User: The target is a Tat pathway signal sequence domain protein from Coriobacteriales, or possibly one domain of it, and the binder is an 85-residue minibinder.

Target sequence: MGNLTRRNFVLGSLGVASMFGLAACGGNATTESQELSQEEMLEQAEELDLEAFHEMDSENEAKAKQEYDGKIFRCTAIIGDINPTYVRVGQVILGQFCNTLCVELSEDELASLSKEQEITVCGKFQYVQVESRLVDAFIVE

Starting binder: QNNVPVPDYVPSKSNEVEGLARAAREHENTKAELEEALRTTERLRKGAKRMRSRVDDPDDKELLQELIDDTEALIELLEEKIAEA

Predicted complex (target, then binder):
């Protein structure tokens, strides 16, 4: 039976209230956890323009957080530093790796990467003042 | 609010600035490439200045001031290279 009940229409992405309720760590976990599938994330994903994000962030951090944090993005960028729990991606400007973003991927995905190659990823934007990241991310293609 | 410690922030951005400076001096670059690097460096300078204004620790302020000084030196270099291109 492919049809789910009315509970099924609650497929929402968890826009994370990371700044919310420092003392109320369990508030958002009171019900069943609803995670988007990778296919659903790709359907929602906006294209992430790394230069545009970094320009907005340099002009107004509050606006950059408001516009980007919690949204699903698809991003094509150059692979830089590959670490055990994330990869840093970015753009090459004068041969230098700039306009970076961290992307949290699975161990198997990270092991498959090569520095300086192009990659397309999809994930949920998590604003961090110095170096924002995509979480719940996966490789596209 | 998410905070990144200044000791992690400064080395990361200093590596970007150092790499850009080296490429600007040692490579043939188009005017457009140099102008892109200039915009990038100006963004780094703005971010470093903003962070410096928010931190209280004098050692952190000193690290951020060094980064600011490096971005200002790079801006001057890039402007010279752009004028030559």
């Amino acid at each position: 039976m492919g049809n789910l009940t009315r509970r099924n229409f609650v497929l929402g992405s968890l826009g994370v209230a990371s700044m919310f309720g420092l003392a109320a760590c369990g508030g958002n976990a009171t019900t069943e956890s609803q995670e988007l599938s990778q296919e659903e994330m790709l359907e929602q994903a906006e294209e992430l323009d790394l230069e545009a994000f970094h320009e907005m962030d340099s002009e107004n951090e509050a606006k950059a957080k408001q516009e980007y944090d919690g949204k699903i993005f698809r991003c094509t960028a150059i692979i830089g530093d590959i670490n055990p729990t994330y990869v840093r991606v970015g753009q090459v400007i004068l041969g230098q790796f700039c306009n970076t973003l961290c992307v949290e991927l699975s161990e198997d995905e990270l092991a498959s990467l090569s520095k300086e190659q192009e990659i397309t990823v999809c994930g949920k934007f998590q604003y961090v003042q110095v170096e924002s990241r995509l979480v719940d991310a996966f490789i596209v293609e | 609010q998410n905070n990144v410690p200044v000791p992690d922030y400064v080395p990361s951005k200093s590596n970007e600035v150092e790499g850009l400076a080296r490429a600007a001096r040692e490579h043939e670059n188009t005017k457009a490439e140099l102008e892109e690097a200039l915009r990038t460096t100006e963004r780094l300078r703005k971010g470093a200045k903003r962070m410096r204004s928010r931190v209280d620790d004098p050692d952190d302020k000193e690290l951020l001031q060094e980064l600011i000084d490096d971005t200002e030196a790079l801006i001057e270099l890039l402007e010279e290279k752009i004028a030559e291109a």

What is the site like?

Model: It combines an acidic helical stretch, carrying Glu51, Glu55, Glu59 and Glu61, with a hydrophobic patch of Ile93, Leu94 and Cys98 and a loop from Val128 to Glu131. The binder's second helix faces the acidic stretch, its first and second helices share the patch, and its N-terminal region meets the loop. All structures and binding effects here are computed rather than measured.

User: Ala24, in the binder's first helix, only grazes target Leu94. Describe the change in predicted affinity from swapping alanine 24 to tryptophan.

Model: Predicted affinity falls sharply, and the starting binder remains the working design. The variant cannot be placed reliably on the target, so its contacts are unknown. There may be too little room near Leu94 for an indole ring.

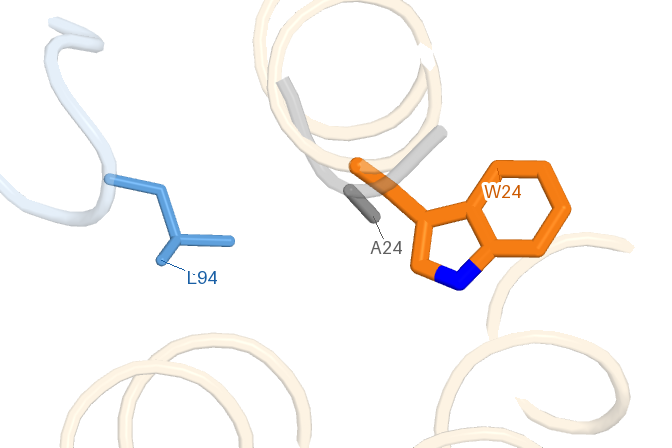
Alanine 24 to tryptophan near target Leu94, overlaid on the earlier pose, with the old side chain gray, the new one orange and the target blue. In every panel, a dashed line is a polar contact in that particular model; the text counts only contacts that most of the models share.

User: Binder Arg43, in the second helix, lies against target His54, Glu55 and Ser58 and forms a salt bridge with Glu55. Does arginine 43 to leucine reduce the binder's hold?

Model: Yes, the predicted hold is greatly reduced, and no dependable complex emerges. Leucine is shorter and uncharged, so it probably cannot replace arginine against this acidic surface.

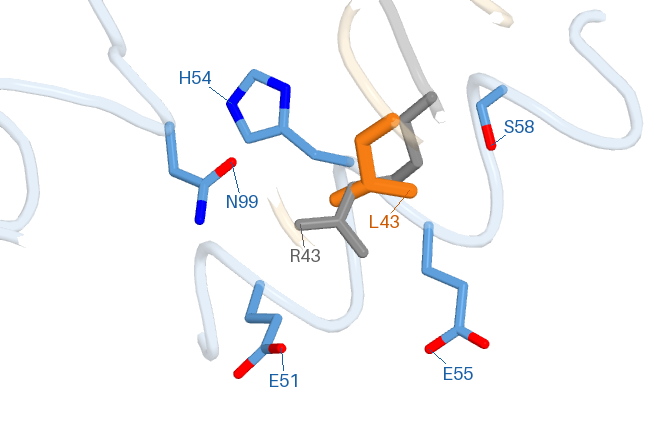
Arginine 43 to leucine, with target Glu51, His54, Glu55 and Ser58.

User: Gly19, in the binder's first helix, makes marginal contact with target Gln96. Should I expect glycine 19 to arginine to leave binding intact, or change it?

Model: Expect a change for the worse. Where this design sits is uncertain, but a long side chain may crowd a spot where glycine lets the helix approach the target closely.

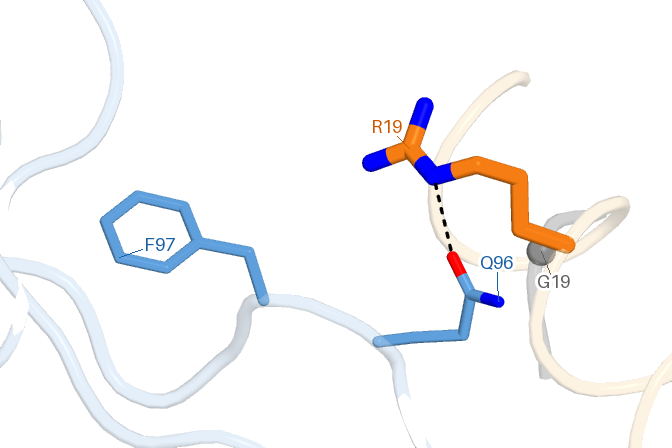
Glycine 19 to arginine, with target Gln96 and Phe97.

User: At the same spot beside target Gln96, would glycine 19 to threonine hurt how the binder sticks?

Model: Yes, it is predicted to hurt badly, again without a trustworthy placement. Threonine is smaller than arginine yet fares worse, so size alone is not the explanation. Its branch next to the backbone may be hard to accommodate.

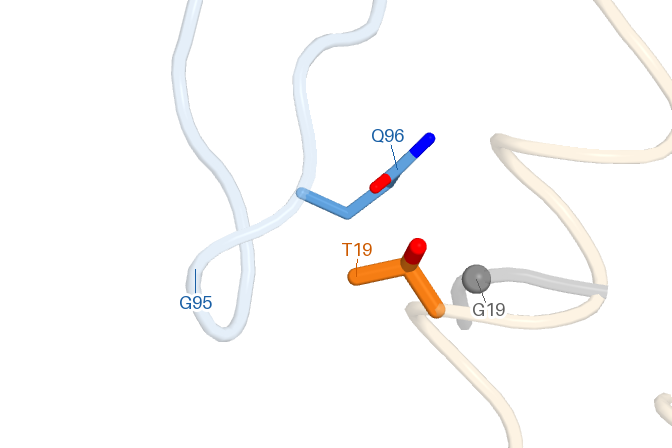
Glycine 19 to threonine, with target Gly95 and Gln96.

User: Asn3, in the binder's N-terminal loop, just brushes target Gln129. Is binding worse or better with asparagine 3 to leucine?

Model: Neither; predicted binding is about the same, and the swap is not kept. Leu3 rests more fully against Gln129, but a hydrophobic side chain probably gains little from that polar partner.

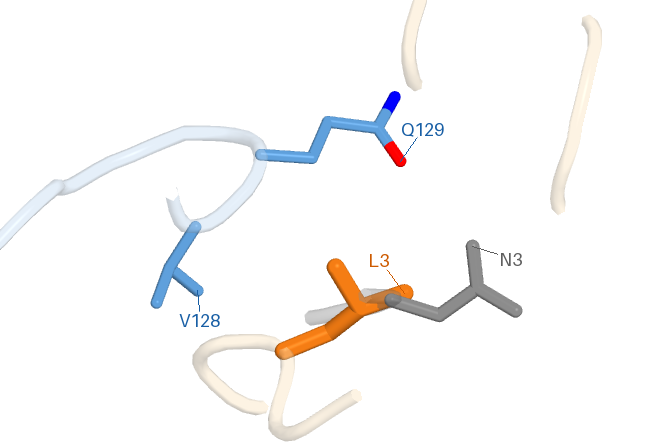
Asparagine 3 to leucine, with target Val128 and Gln129.

User: Back at binder Gly19, which skims target Gln96, describe the change in predicted affinity from glycine 19 to valine.

Model: Predicted affinity falls steeply, and the bound arrangement is unresolved. Valine has threonine's branched shape without its hydroxyl, which suggests that shape matters more here than polarity.

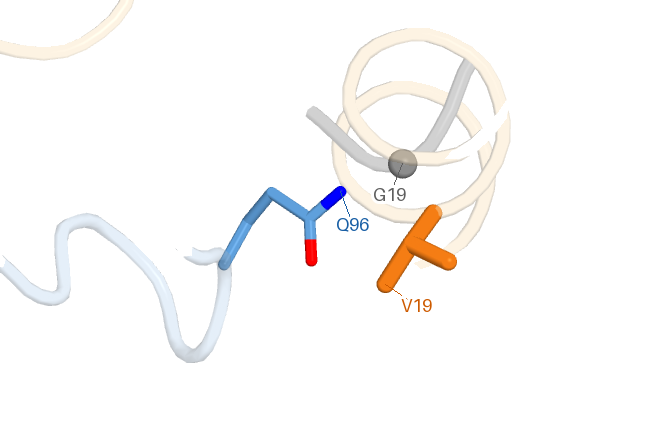
Glycine 19 to valine, with target Gln96.

User: Does glycine 19 to tyrosine, still next to target Gln96, reduce how well the binder holds on?

Model: Yes, the modelled hold is far weaker, with no convincing fit to inspect. Tyrosine lacks that branch near the backbone but brings a bulky ring. With such different replacements all losing ground, glycine's lack of a side chain looks like the useful feature.

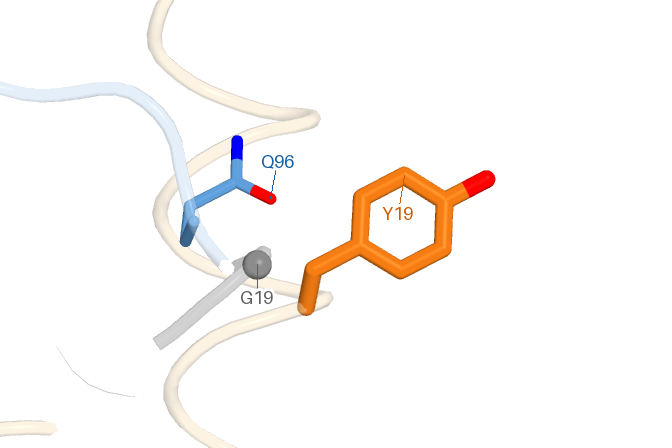
Glycine 19 to tyrosine, with target Gln96.

User: Glu36, in the binder's second helix, touches target Ile93 and sits close to target Glu51. Should I expect glutamate 36 to arginine to leave binding intact, or change it?

Model: Expect a change for the better, and this becomes the working design. Arg36 keeps the Ile93 contact and lies against Glu51, forming a salt bridge. Replacing repulsion with attraction is the likely reason. Elsewhere, binder Arg50 settles against target Ser58, while binder Leu20 loses contact with target Cys98.

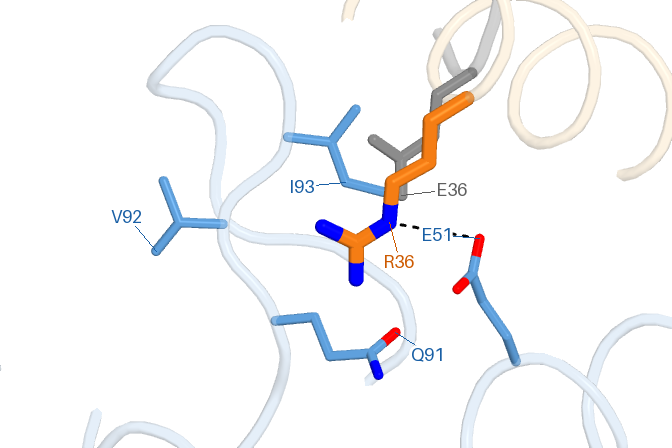
Glutamate 36 to arginine, with target Glu51, Gln91, Val92 and Ile93.

User: Ala23, in the binder's first helix, rests on target Leu94. Would alanine 23 to valine hurt binding?

Model: Yes, it is predicted to hurt, so alanine stays. Val23 still meets Leu94, and binder Lys46 adds a contact with target Ser58, so the contacts do not explain the decline. Valine's poorer fit to helical backbones may contribute.

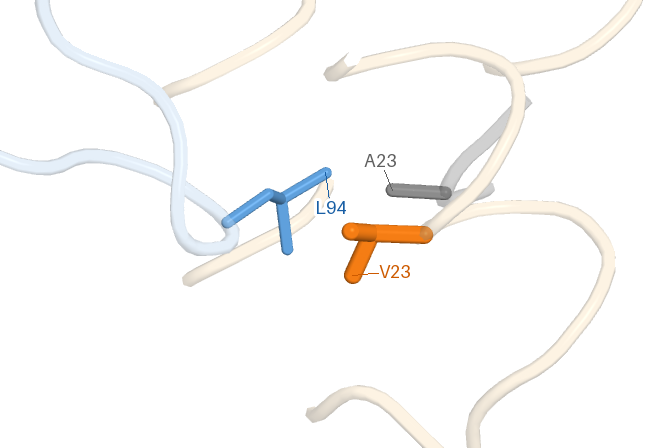
Alanine 23 to valine, with target Leu94.

User: Leu34, in the binder's second helix, only just reaches target Leu94. Is binding worse or better with leucine 34 to valine?

Model: Much worse in the prediction, which gives no reliable bound structure. So light a contact hardly accounts for that. Leucine may instead support the binder's own fold in a way the shorter valine cannot.

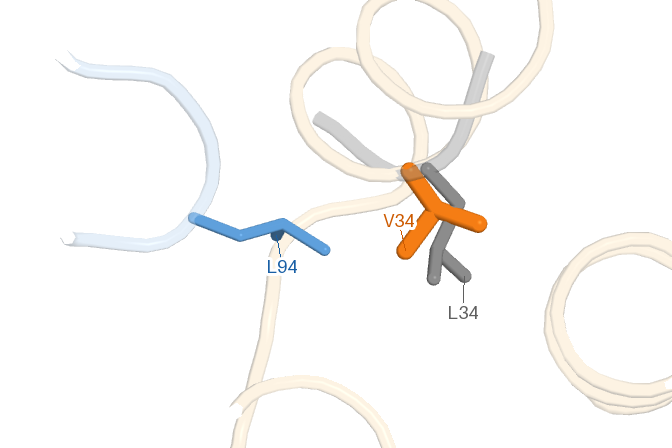
Leucine 34 to valine, with target Leu94.

User: Binder Arg50, in the second helix, hydrogen-bonds to the backbone of target Asp57 and Ser58, leans on Ser58 and Glu61, and forms a salt bridge with Glu61. Describe the change in predicted affinity from arginine 50 to lysine.

Model: Predicted affinity falls. Lys50 keeps the salt bridge and the bond to Ser58, but loses the Asp57 bond and the close packing. Charge alone seems insufficient, probably because arginine's broad guanidinium group can engage more partners at once.

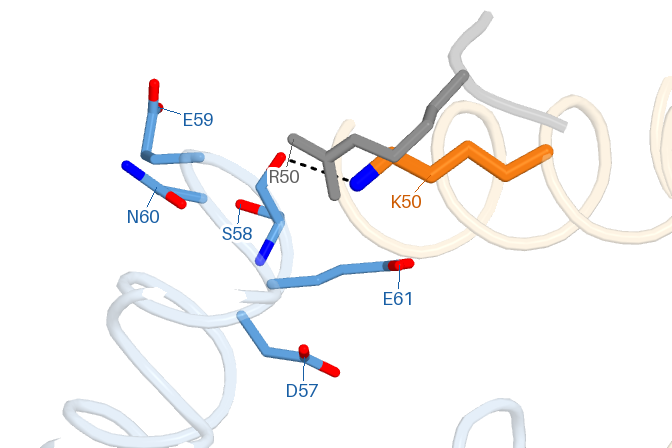
Arginine 50 to lysine, with target Asp57, Ser58 and Glu61.

User: In the working design with Arg36, binder Gly19 still grazes target Gln96. Does glycine 19 to arginine reduce the hold in this setting?

Model: Yes, the predicted hold drops a long way, and the binder's position is uncertain. Better charge pairing at position 36 apparently does not offset the presumed crowding here.

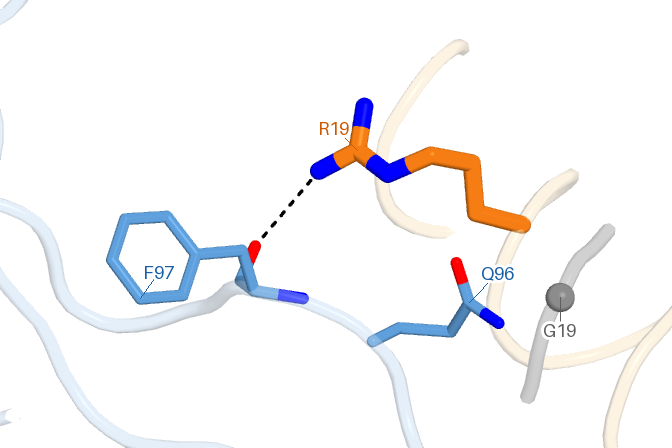
Glycine 19 to arginine, with target Gln96 and Phe97.

User: Asn29, in the loop between the binder's first and second helices, sits against target Leu94. Should I expect asparagine 29 to methionine to leave binding intact, or change it?

Model: Expect a large change for the worse. Methionine might seem a natural partner for leucine, but no credible complex is predicted. Asparagine often stabilizes turns, so it may be shaping this loop.

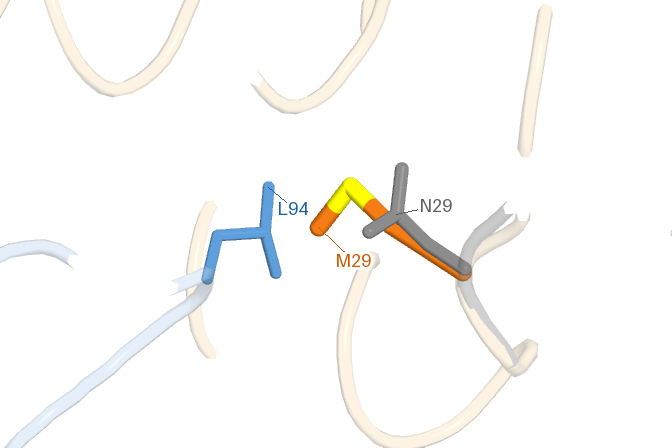
Asparagine 29 to methionine near target Leu94, overlaid on the earlier pose.

User: Binder Arg36 touches target Ile93 and pairs with target Glu51. Would arginine 36 to asparagine hurt how the binder sticks?

Model: Yes, it is predicted to hurt, so arginine stays. Asn36 keeps Ile93 but loses Glu51. Binder Leu20 regains target Cys98, and binder Arg50 loses its packing against target Ser58. This suggests that the salt bridge itself helps, beyond simply removing glutamate's repulsion.

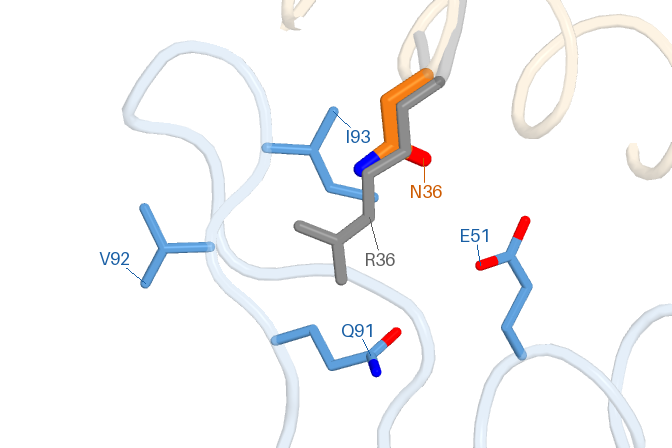
Arginine 36 to asparagine, with target Glu51, Gln91, Val92 and Ile93.

User: Ser12, in the binder's first helix, has no consistent contact with the target. Is binding worse or better with serine 12 to arginine?

Model: Predicted binding is better, and Arg12 joins Arg36 in the working design. The longer side chain reaches target Glu131 to form a salt bridge. It also comes near the positive charge of target Arg88, but the attraction appears to outweigh that cost.

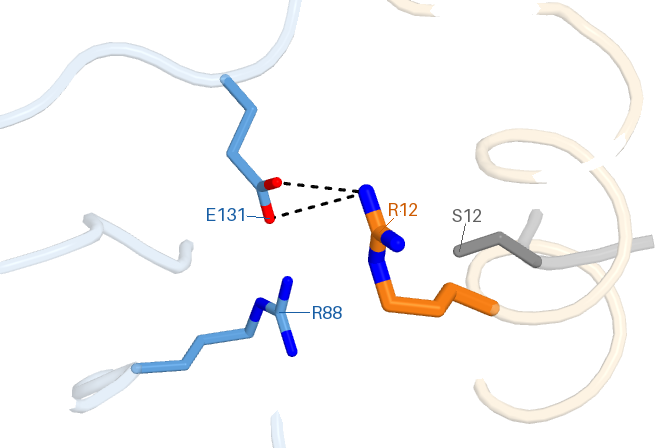
Serine 12 to arginine, with target Arg88 and Glu131.

User: Asn2, in the binder's N-terminal loop, lightly touches target Val128 and Gln129. Describe the change in predicted affinity from asparagine 2 to phenylalanine.

Model: Predicted affinity rises greatly, and the swap is carried forward. Phe2 lies against Gln129 and Val130. Next door, binder Asn3 gains a backbone-to-backbone hydrogen bond with target Gln129 and a hydrogen bond to the backbone of Val130. The ring probably anchors the binder's end, lining up the two loops.

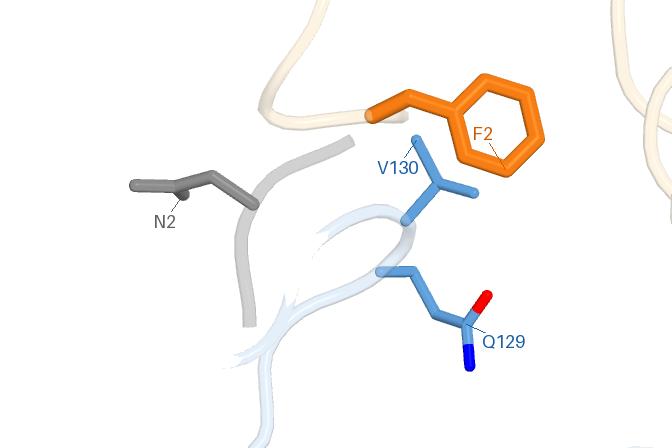
Asparagine 2 to phenylalanine, with target Gln129 and Val130 and the earlier binder overlaid on the new pose.

User: With binder Phe2 resting on target Gln129 and Val130, does phenylalanine 2 to proline reduce the hold?

Model: Yes, the computed hold is much reduced, so phenylalanine stays. Pro2 makes no lasting contact, and binder Asn3 loses its hydrogen bonds to the backbone of target Gln129, Val130 and Glu131. That fits an anchoring role for the ring, though proline's constrained backbone may also interfere.

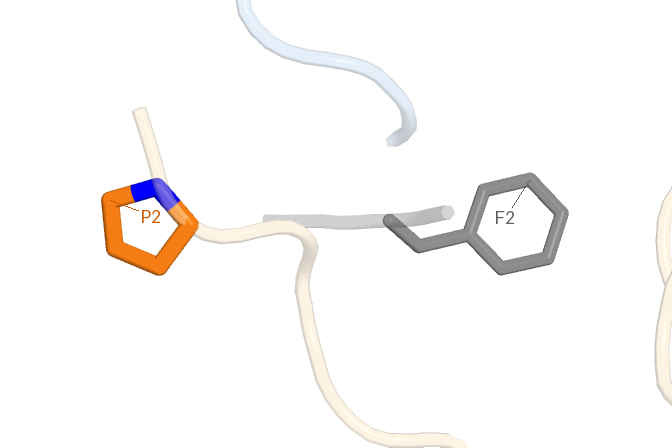
Phenylalanine 2 to proline, with the earlier binder overlaid on the new pose.

User: Binder Arg12 now lies against target Arg88 while pairing with target Glu131. Should I expect arginine 12 to proline to leave binding intact, or change it?

Model: Expect it to become far worse. Pro12 has no stable target contact, and the binder shifts. Its Phe2 comes off target Gln129 and Val130, and its Asn3 off Val128, although its Arg39 gains a salt bridge with target Glu51. Besides removing the charge, proline probably distorts the first helix and displaces the N-terminal loop.

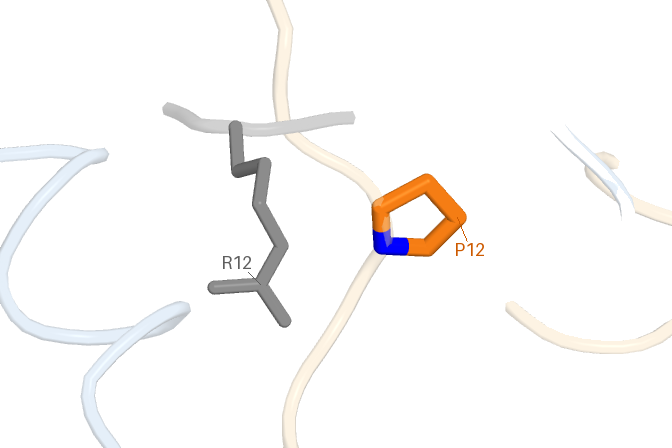
Arginine 12 to proline, with the earlier binder overlaid on the new pose.

User: Which design ranks best overall?

Model: The one combining glutamate 36 to arginine, serine 12 to arginine and asparagine 2 to phenylalanine. Its predicted binding is far better than the starting binder's, and its interface is modelled with confidence.

Its sequence: QFNVPVPDYVPRKSNEVEGLARAAREHENTKAELERALRTTERLRKGAKRMRSRVDDPDDKELLQELIDDTEALIELLEEKIAEA

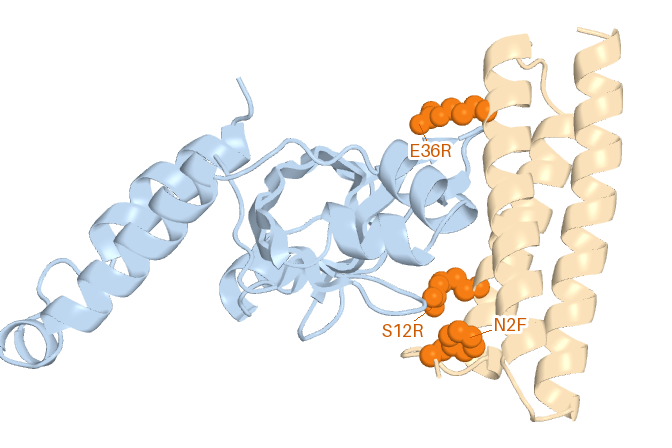
The whole final complex, with the target pale blue, the binder pale orange and the side chains that differ from the start as orange spheres.

User: What does this target want from a binder?

Model: Along the target's acidic stretch, the predictions favor long, positive side chains. Binder Arg36 and Arg43 pair with Glu51, Lys46 with Glu59, and Arg50 and Arg54 with Glu61. Position 50 prefers arginine to lysine, apparently for its extra backbone bonding and packing.

At the target's hydrophobic patch, they favor keeping a close fit. Binder Leu20 and Thr40 cover Ile93 and Cys98, while Leu20, Ala23, Asn29 and Ala37 surround Leu94.

At the target's loop, they favor an aromatic ring at binder position 2, with Asn3 bonding to the target backbone, Val4, Tyr9 and Met51 against Val130, and Arg12 reaching Glu131. For positions never swapped, these roles rest on modelled contacts alone.

The predictions argue against negative or neutral replacements for the binder's charge-pairing arginines, branched or large residues in place of Gly19, added bulk at Ala23 or Ala24, and proline at positions 2 or 12. They also favor leaving Asn29 and Leu34 alone, since a residue with little target contact may still hold the binder in shape.